Notes on a minibinder for acyl carrier protein

The target was an acyl carrier protein from Bacillota, a member of the small protein family that carries growing fatty acid chains during lipid synthesis. The sequence used may be one domain of a longer protein.

Target sequence: MIFNRICQIIADQLDIDADSIRMESSIQDDLNADSLDVMEVAMAVGDEYDIEISEEELENIKTVGDVVRYVEAAVNDD

The binder was a minibinder of 78 residues, and its first version served as the first baseline.

Starting binder sequence: SPPLAARNYLTNFGERAAKMPPEKRRRQAEMVISFLLREFGLESPEEIIEYVENGGNVPERYLRAKRLMEAALEIMAQ

Here is the predicted structure of the unmutated complex.
Amino acid sequence: MIFNRICQIIADQLDIDADSIRMESSIQDDLNADSLDVMEVAMAVGDEYDIEISEEELENIKTVGDVVRYVEAAVNDD
Amino acid sequence: SPPLAARNYLTNFGERAAKMPPEKRRRQAEMVISFLLREFGLESPEEIIEYVENGGNVPERYLRAKRLMEAALEIMAQ
Repeated sequence: MIFNRICQIIADQLDIDADSIRMESSIQDDLNADSLDVMEVAMAVGDEYDIEISEEELENIKTVGDVVRYVEAAVNDD
Repeated sequence: SPPLAARNYLTNFGERAAKMPPEKRRRQAEMVISFLLREFGLESPEEIIEYVENGGNVPERYLRAKRLMEAALEIMAQ
């Protein structure tokens, strides 16, 4: 549920096929994103889930799974 | 491909920011400025803008950074 929605956000941002995305996918290495792309993905995810991702938290995001776990933690903390 | 990227709602910081509450939009602009200063080794926001405008053949990544910086600075000037 959260994973599928995050895949769609990433696919739209990077202009790639959402079906190619895995939890273990490295956003930069496997999806050919640069650091600006990672920042924009994080902002789009934050807007979707009404959360803010700090610059420090952004540095800790490497894989799609990292994004999923961050969102799950933020949503469940309610 | 470029046409799909042009239609991607989630990649345009300026358009996304315009739909945010004013306080969130300002915090996002501050984060974007901070990120760009660090990522590009800049001493001031204007440095990336001047670099692109005075440079001949700058990489696309720098053009994206300039656009993001301009959008963020415009928000900060509100």

The site on the target combined a greasy strip with a good deal of negative charge. L36, M39, M43 and L58 of the target offered hydrophobic surface, while D34, D37, D47, E52, E55 and E59 surrounded it with acids. In the starting model, helix 2 of the binder supplied much of the contact: its M31, V32 and F35 met the hydrophobic strip, and its K24, R27 and R38 paired with acids. Binder R64, on helix 4, bridged target D34 and D37. Both structures and outcomes were computed, not measured: each effect on binding was judged from a modelled complex and how favorable its interface looked.

The first candidate carried F35L. Binder F35, on helix 2, had rested against target S35, M39 and L58. The swap was predicted to make a looser binder than the baseline, which stayed as it was. L35 kept M39 and met E55, but lost S35 and L58, while binder M31 gained contact with S54. A likely reason is that leucine, smaller and not aromatic, filled less of the hydrophobic surface.

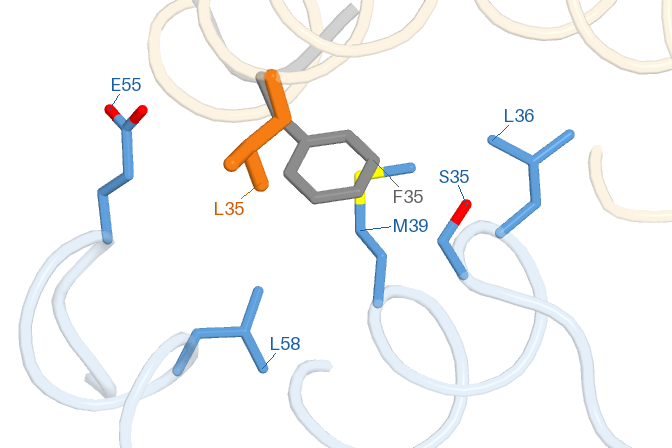
Close-up of F35L, with the old side chain in gray, the new one in orange and target residues S35, L36, M39, E55 and L58 in blue. These views use one predicted model apiece and draw its polar contacts as dashes; the text counts only contacts that most of the models share.

Next came K24Y/F35Y/E39L, all on helix 2. In the baseline, K24 formed a salt bridge with target D50, F35 covered S35, M39 and L58, and E39 hydrogen-bonded to S35. The candidate was predicted to be affinity-lowering, so the baseline was kept. Y24 now lay against E52, Y35 held M39, L58 and E55, and L39 sat against S35 and L36. Binder M31 lost M43. Losing the charge pair at 24 may have contributed, but three swaps arrived together and none can be singled out.

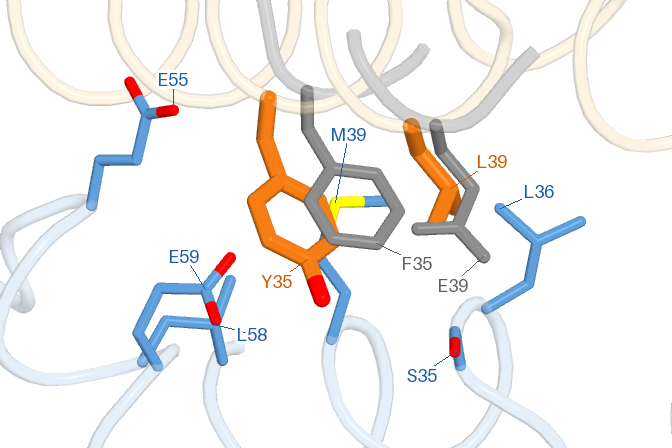
Close-up of F35Y and E39L beside target residues S35, L36, M39, E55, L58 and E59.

L10F/F13A/F40Y followed. Binder L10, in a loop, had no steady contact; F13 on helix 1 pressed on target M43, and F40 on helix 2 met L36. The prediction was no change from the baseline, and the swaps were not carried forward. The binder shifted in the model. F10 and A13 made no steady contact, and Y40 only grazed L36. Binder R16 lost A44 and L68 lost M39, but Y9 reached A44 and Q28 reached E52. These new contacts may have offset the losses.

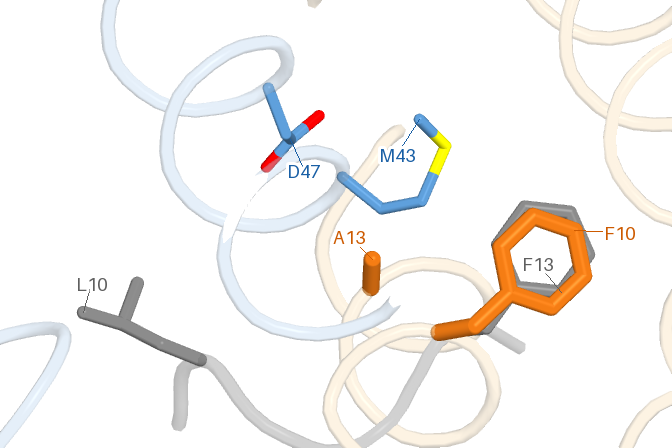
Close-up of L10F and F13A, with the old binder laid onto the new pose and target residues M43 and D47 drawn.

The next candidate, F13I/R16Y, changed two helix 1 residues. Binder F13 had contacted target M43, and R16 had lain along A44 and D47. Together the swaps were predicted to have no effect on binding, and the baseline stayed put. Neither I13 nor Y16 kept a steady contact. Elsewhere, the backbone of binder A6 hydrogen-bonded to Q13, Y9 met D47 and R61 met L36, which may have made up the difference.

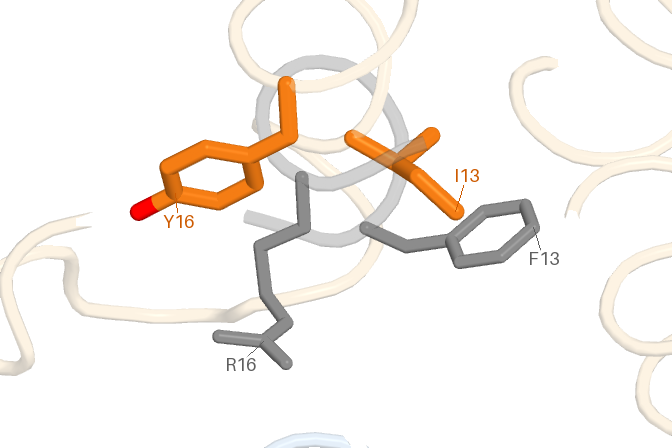
Close-up of F13I and R16Y, with the old binder laid onto the new pose and no target residue close enough to be drawn.

N12R/Q28D/L36K put three charges on the binder. N12 had lightly touched target E40, Q28 had rested on M43, and binder L36 had brushed the target's own L36. This candidate was predicted to associate far less readily than the baseline, which was retained. The model gave no reliable placement for the new side chains, so there are no contacts to compare. Charge beside hydrophobic residues such as target L36 and M43 may have been costly, though the three swaps cannot be separated.

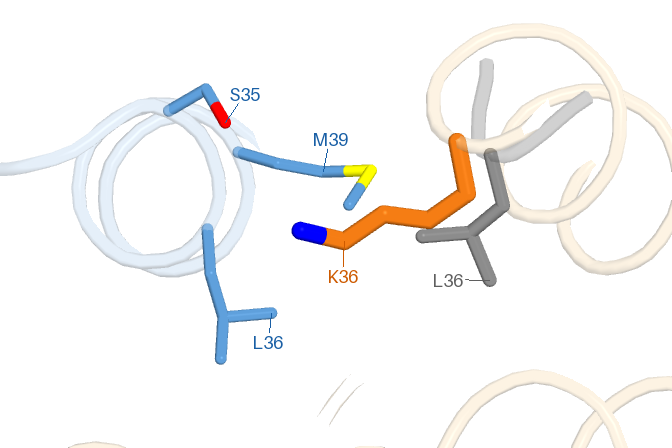
Close-up of L36K near target residues S35, L36 and M39.

S34N was tested alone. Binder S34, on helix 2, had hydrogen-bonded to target E55. The swap was worth a look as a test of tolerance, and it was predicted not to move binding, so the baseline remained. N34 stayed against E55 without the listed hydrogen bond, and binder K24 gained contact with E52. Asparagine is also small and polar, which probably explains why the site accepted it.

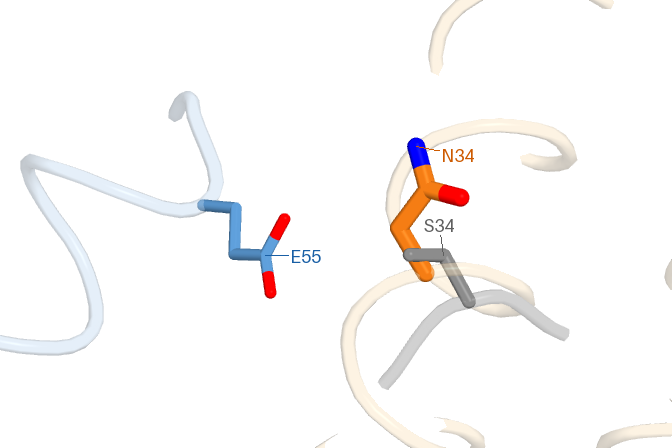
Close-up of S34N beside target residue E55.

R61E/R64K altered helix 4. Binder R61 had hydrogen-bonded to target S35; R64 had bridged D34 and D37 and covered L36. The result was a binder predicted to be looser than the baseline, and the swaps were dropped. E61 only skimmed L36, K64 kept D34 and L36 but lost the bridge to D37, and binder R38 lost its bridge to E59. Reversing the charge at 61 beside such an acidic surface is a plausible cause, although R64K came with it.

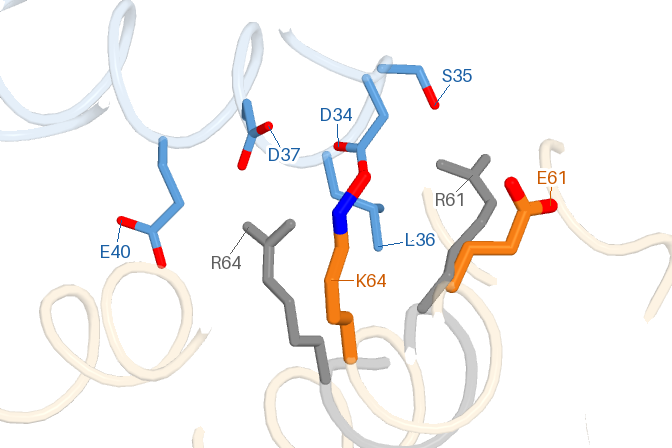
Close-up of R61E and R64K near target residues D34, S35, L36, D37 and E40.

K24M/R38F/E39D returned to helix 2. Binder K24 had bridged target D50, R38 had bridged E55 and E59, and E39 had hydrogen-bonded to S35. The set was predicted to be affinity-lowering, leaving the baseline in place. D39 kept the bond to S35, M24 lay against E52, and F38 found no steady partner. Binder Q28 gained E52 and a side-chain hydrogen bond to the backbone of I53, while M31 lost M43. Removing two positive charges facing acids may have mattered, but the share of each swap is unknown.

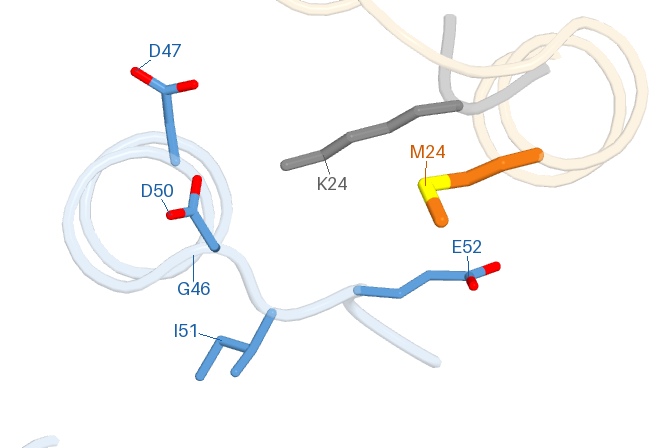
Close-up of K24M near target residues G46, D47, D50, I51 and E52.

M31F was another single swap. Binder M31, midway along helix 2, had rested on target M43. The candidate was predicted to be an improvement on the baseline and replaced it. F31 held M43 and also reached S54, E55 and L58. Binder R16 gained M43, K24 bridged D47, and the backbone of F35 hydrogen-bonded to E55, while L68 lost M39. The larger aromatic ring probably covered more of the hydrophobic surface.

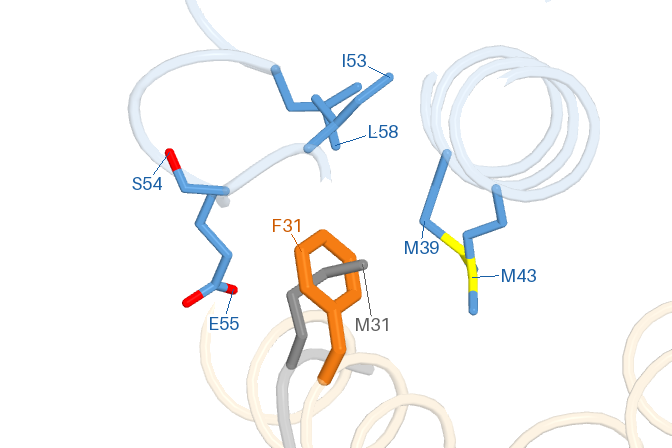
Close-up of M31F among target residues M39, M43, I53, S54, E55 and L58.

Y9E/G55A was built on that new baseline. Binder Y9, in a loop, and G55, on helix 3, both lacked steady contact with the target. Introduced together, they were predicted to improve binding, and both were carried forward. Neither E9 nor A55 touched the target steadily. Binder R16 gained a salt bridge with D47, but the contacts do not show how the swaps brought this about or which of them helped.

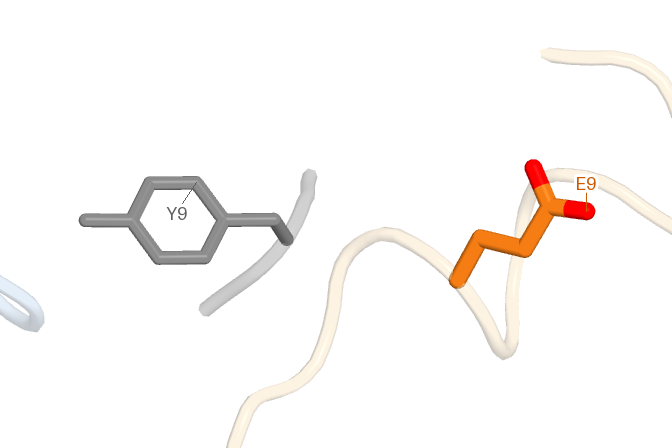
Close-up of Y9E, with the old binder laid onto the new pose and no target residue close enough to be drawn.

N12H/R16M/F35W came next. In the baseline, binder N12 hydrogen-bonded to target Q13, R16 covered M43 and A44 and bridged D47, and F35 covered S35, M39 and L58. The candidate was predicted to associate far less readily than the baseline, which stood. W35 kept those three contacts and added L36 and E55, but H12 merely grazed A44 and M16 kept only M43. Binder K24 lost its bridge to D47, V32 lost M43, and the backbone of F13 lost its hydrogen bond to E40. The missing charge at 16 is a possible cause, not an isolated one.

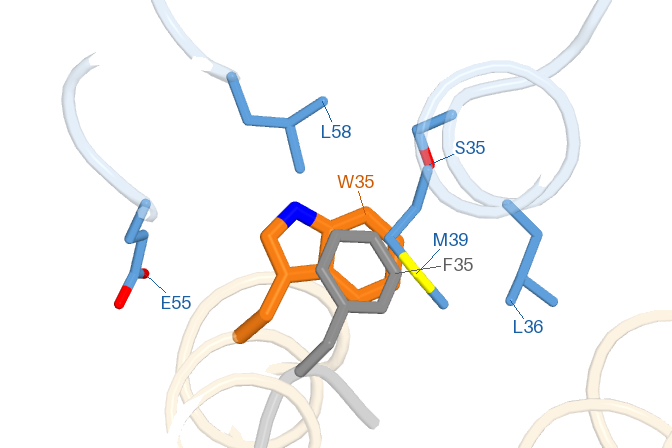
Close-up of F35W among target residues S35, L36, M39, E55 and L58.

M20F changed a loop residue by itself. Binder M20 had sat against target D47. The swap was worth a look because it kept a hydrophobic side chain there, yet it was predicted to impair binding, and the baseline was unchanged. F20 still met D47, and binder N12 gained contact with Q13. The listed contacts do not explain the loss.

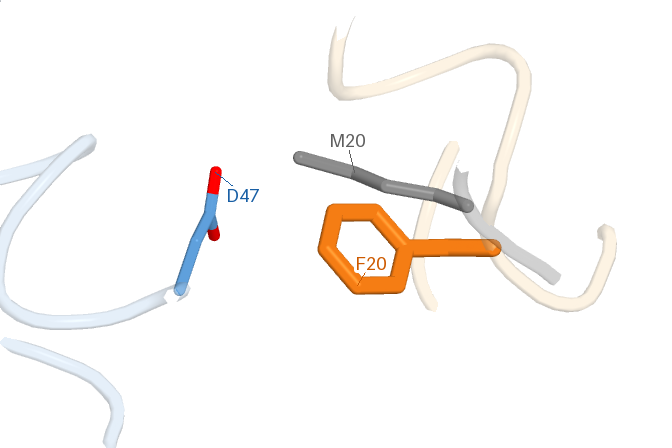
Close-up of M20F beside target residue D47.

R16Q/K24R/R27A tested three basic positions. Binder R16 had bridged target D47 and covered M43 and A44, K24 had bridged D47 and D50, and R27 had bridged E52. The combination was predicted to be a far looser binder than the baseline, so none was kept. Q16 touched Q13 and A44 only faintly, R24 kept D50 but not D47, A27 had no steady contact, and binder F31 lost S54. Two positive charges facing acids had gone, which probably hurt, though the swaps were not separated.

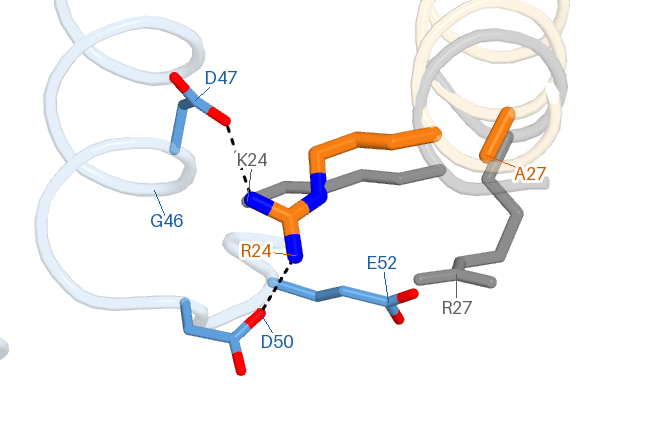
Close-up of K24R and R27A near target residues G46, D47, D50 and E52.

N12K was then tried alone. Binder N12, on helix 1, had hydrogen-bonded to target Q13. The swap was predicted to be affinity-preserving, and the baseline held. K12 lay against Q13 and formed a salt bridge with D15. That new charge pair may have compensated for the lost hydrogen bond.

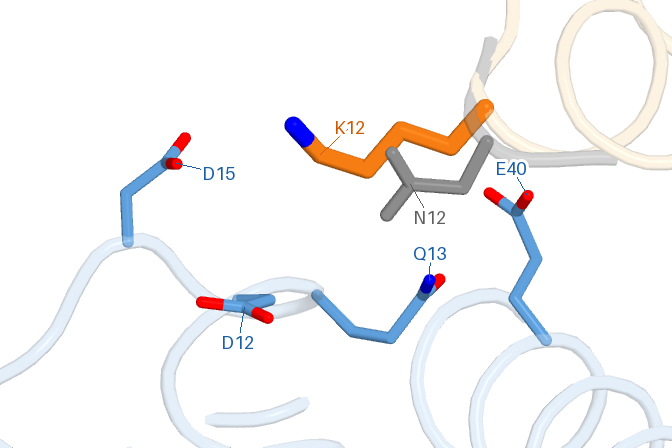
Close-up of N12K near target residues D12, Q13, D15 and E40.

V32S/F35Y/L36I revisited helix 2. Binder V32 had rested on target M43, F35 had covered S35, M39 and L58, and binder L36 had lightly touched target L36. The prediction was no change from the baseline, which was retained. S32 met M39 instead of M43, I36 also met M39, and Y35 lost L58 but its side chain hydrogen-bonded to the backbone of S35. Binder E39 also came against S35. The added polar contact may have balanced the lost hydrophobic one.

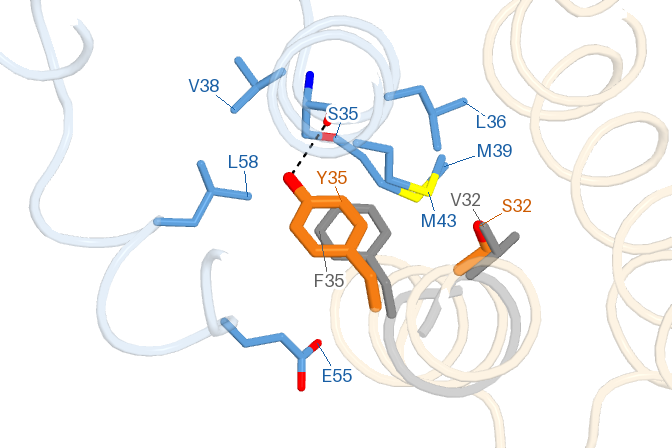
Close-up of V32S and F35Y among target residues S35, L36, V38, M39, M43, E55 and L58.

K24R/V32A was a milder pair. Binder K24 had bridged target D47 and D50, and V32 had rested on M43. Introduced together, the swaps were predicted to have no effect on binding, and they were not adopted. R24 kept both bridges and A32 kept M43, consistent with conserved charge at 24 and a still nonpolar residue at 32. Binder R7 bridged D15 and T11 met I9, while N12 lost Q13 and L68 lost L36.

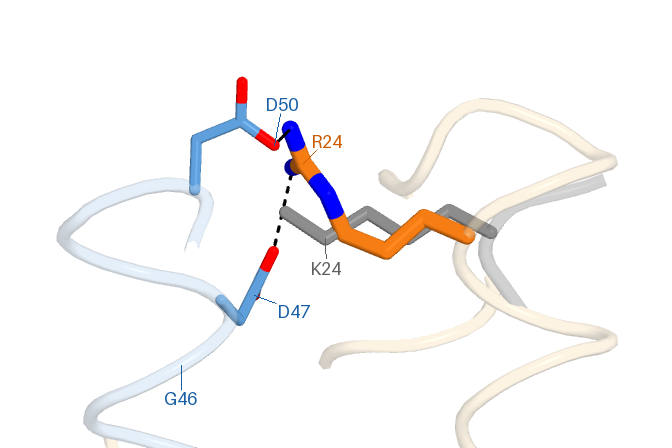
Close-up of K24R near target residues G46, D47 and D50.

P21S/K24G/E39D combined a loop swap with two on helix 2. Binder P21 had no steady contact, K24 had bridged target D47 and D50, and E39 had hydrogen-bonded to S35. This candidate was predicted to associate more readily than the baseline and became the new one. S21 and G24 made no steady contact, while D39 kept the bond to S35. Binder V32 gained M39 and F35 gained E55, but R38 lost its bridge to E59. The contacts do not show which swap helped.

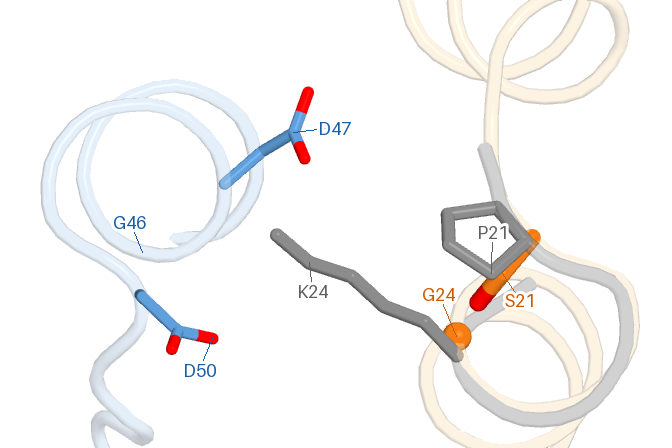
Close-up of P21S and K24G near target residues G46, D47 and D50.

That candidate was the overall best, predicted to bind far better than the starting design. It carried Y9E, P21S, K24G, M31F, E39D and G55A.

Final binder sequence: SPPLAARNELTNFGERAAKMSPEGRRRQAEFVISFLLRDFGLESPEEIIEYVENAGNVPERYLRAKRLMEAALEIMAQ

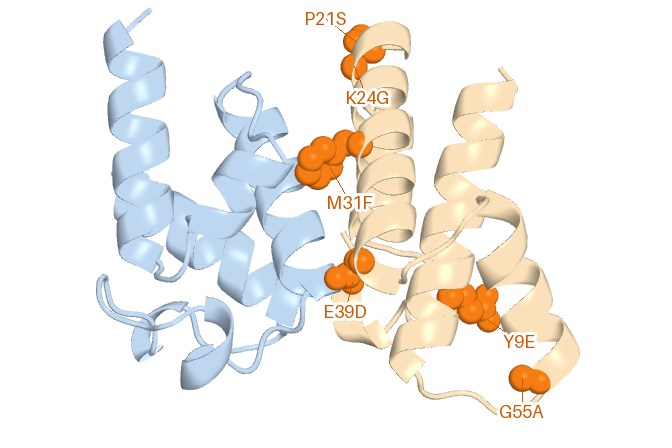
The whole final complex, with the target in pale blue, the binder in pale orange and the side chains that differ from the start as orange spheres.

What the predictions favor for this target is a hydrophobic core ringed by positive charge. Binder positions 31 and 35 carry much of that core against target M39, M43 and L58. Phenylalanine did better than methionine at 31 and better than leucine at 35, both in single swaps. Tyrosine at 35 appeared in one weaker set and one neutral set, so it remains possible; tryptophan there was never tested alone. Position 20 favored methionine over phenylalanine.

Around the core, arginines at binder positions 16, 27, 38, 61 and 64 suit the target's acids and S35. Sets that removed or reversed charge there mostly fared worse, but always alongside other swaps, and R16Y with F13I was neutral in the starting design. Charge was not needed everywhere: K24G belonged to an improved set despite losing two salt bridges. At 39, a short acid kept the hydrogen bond to target S35, though E39D appeared in both a weaker and a stronger set. Small polar residues suited 34, and 12 accepted lysine.

The predictions advise against shrinking the aromatic residue at 35 to leucine, and urge caution about stripping several arginines or placing charge at 36, where isoleucine was tolerated in a neutral set. Those last two warnings rest on combined swaps, so they are best treated as leads to test one at a time.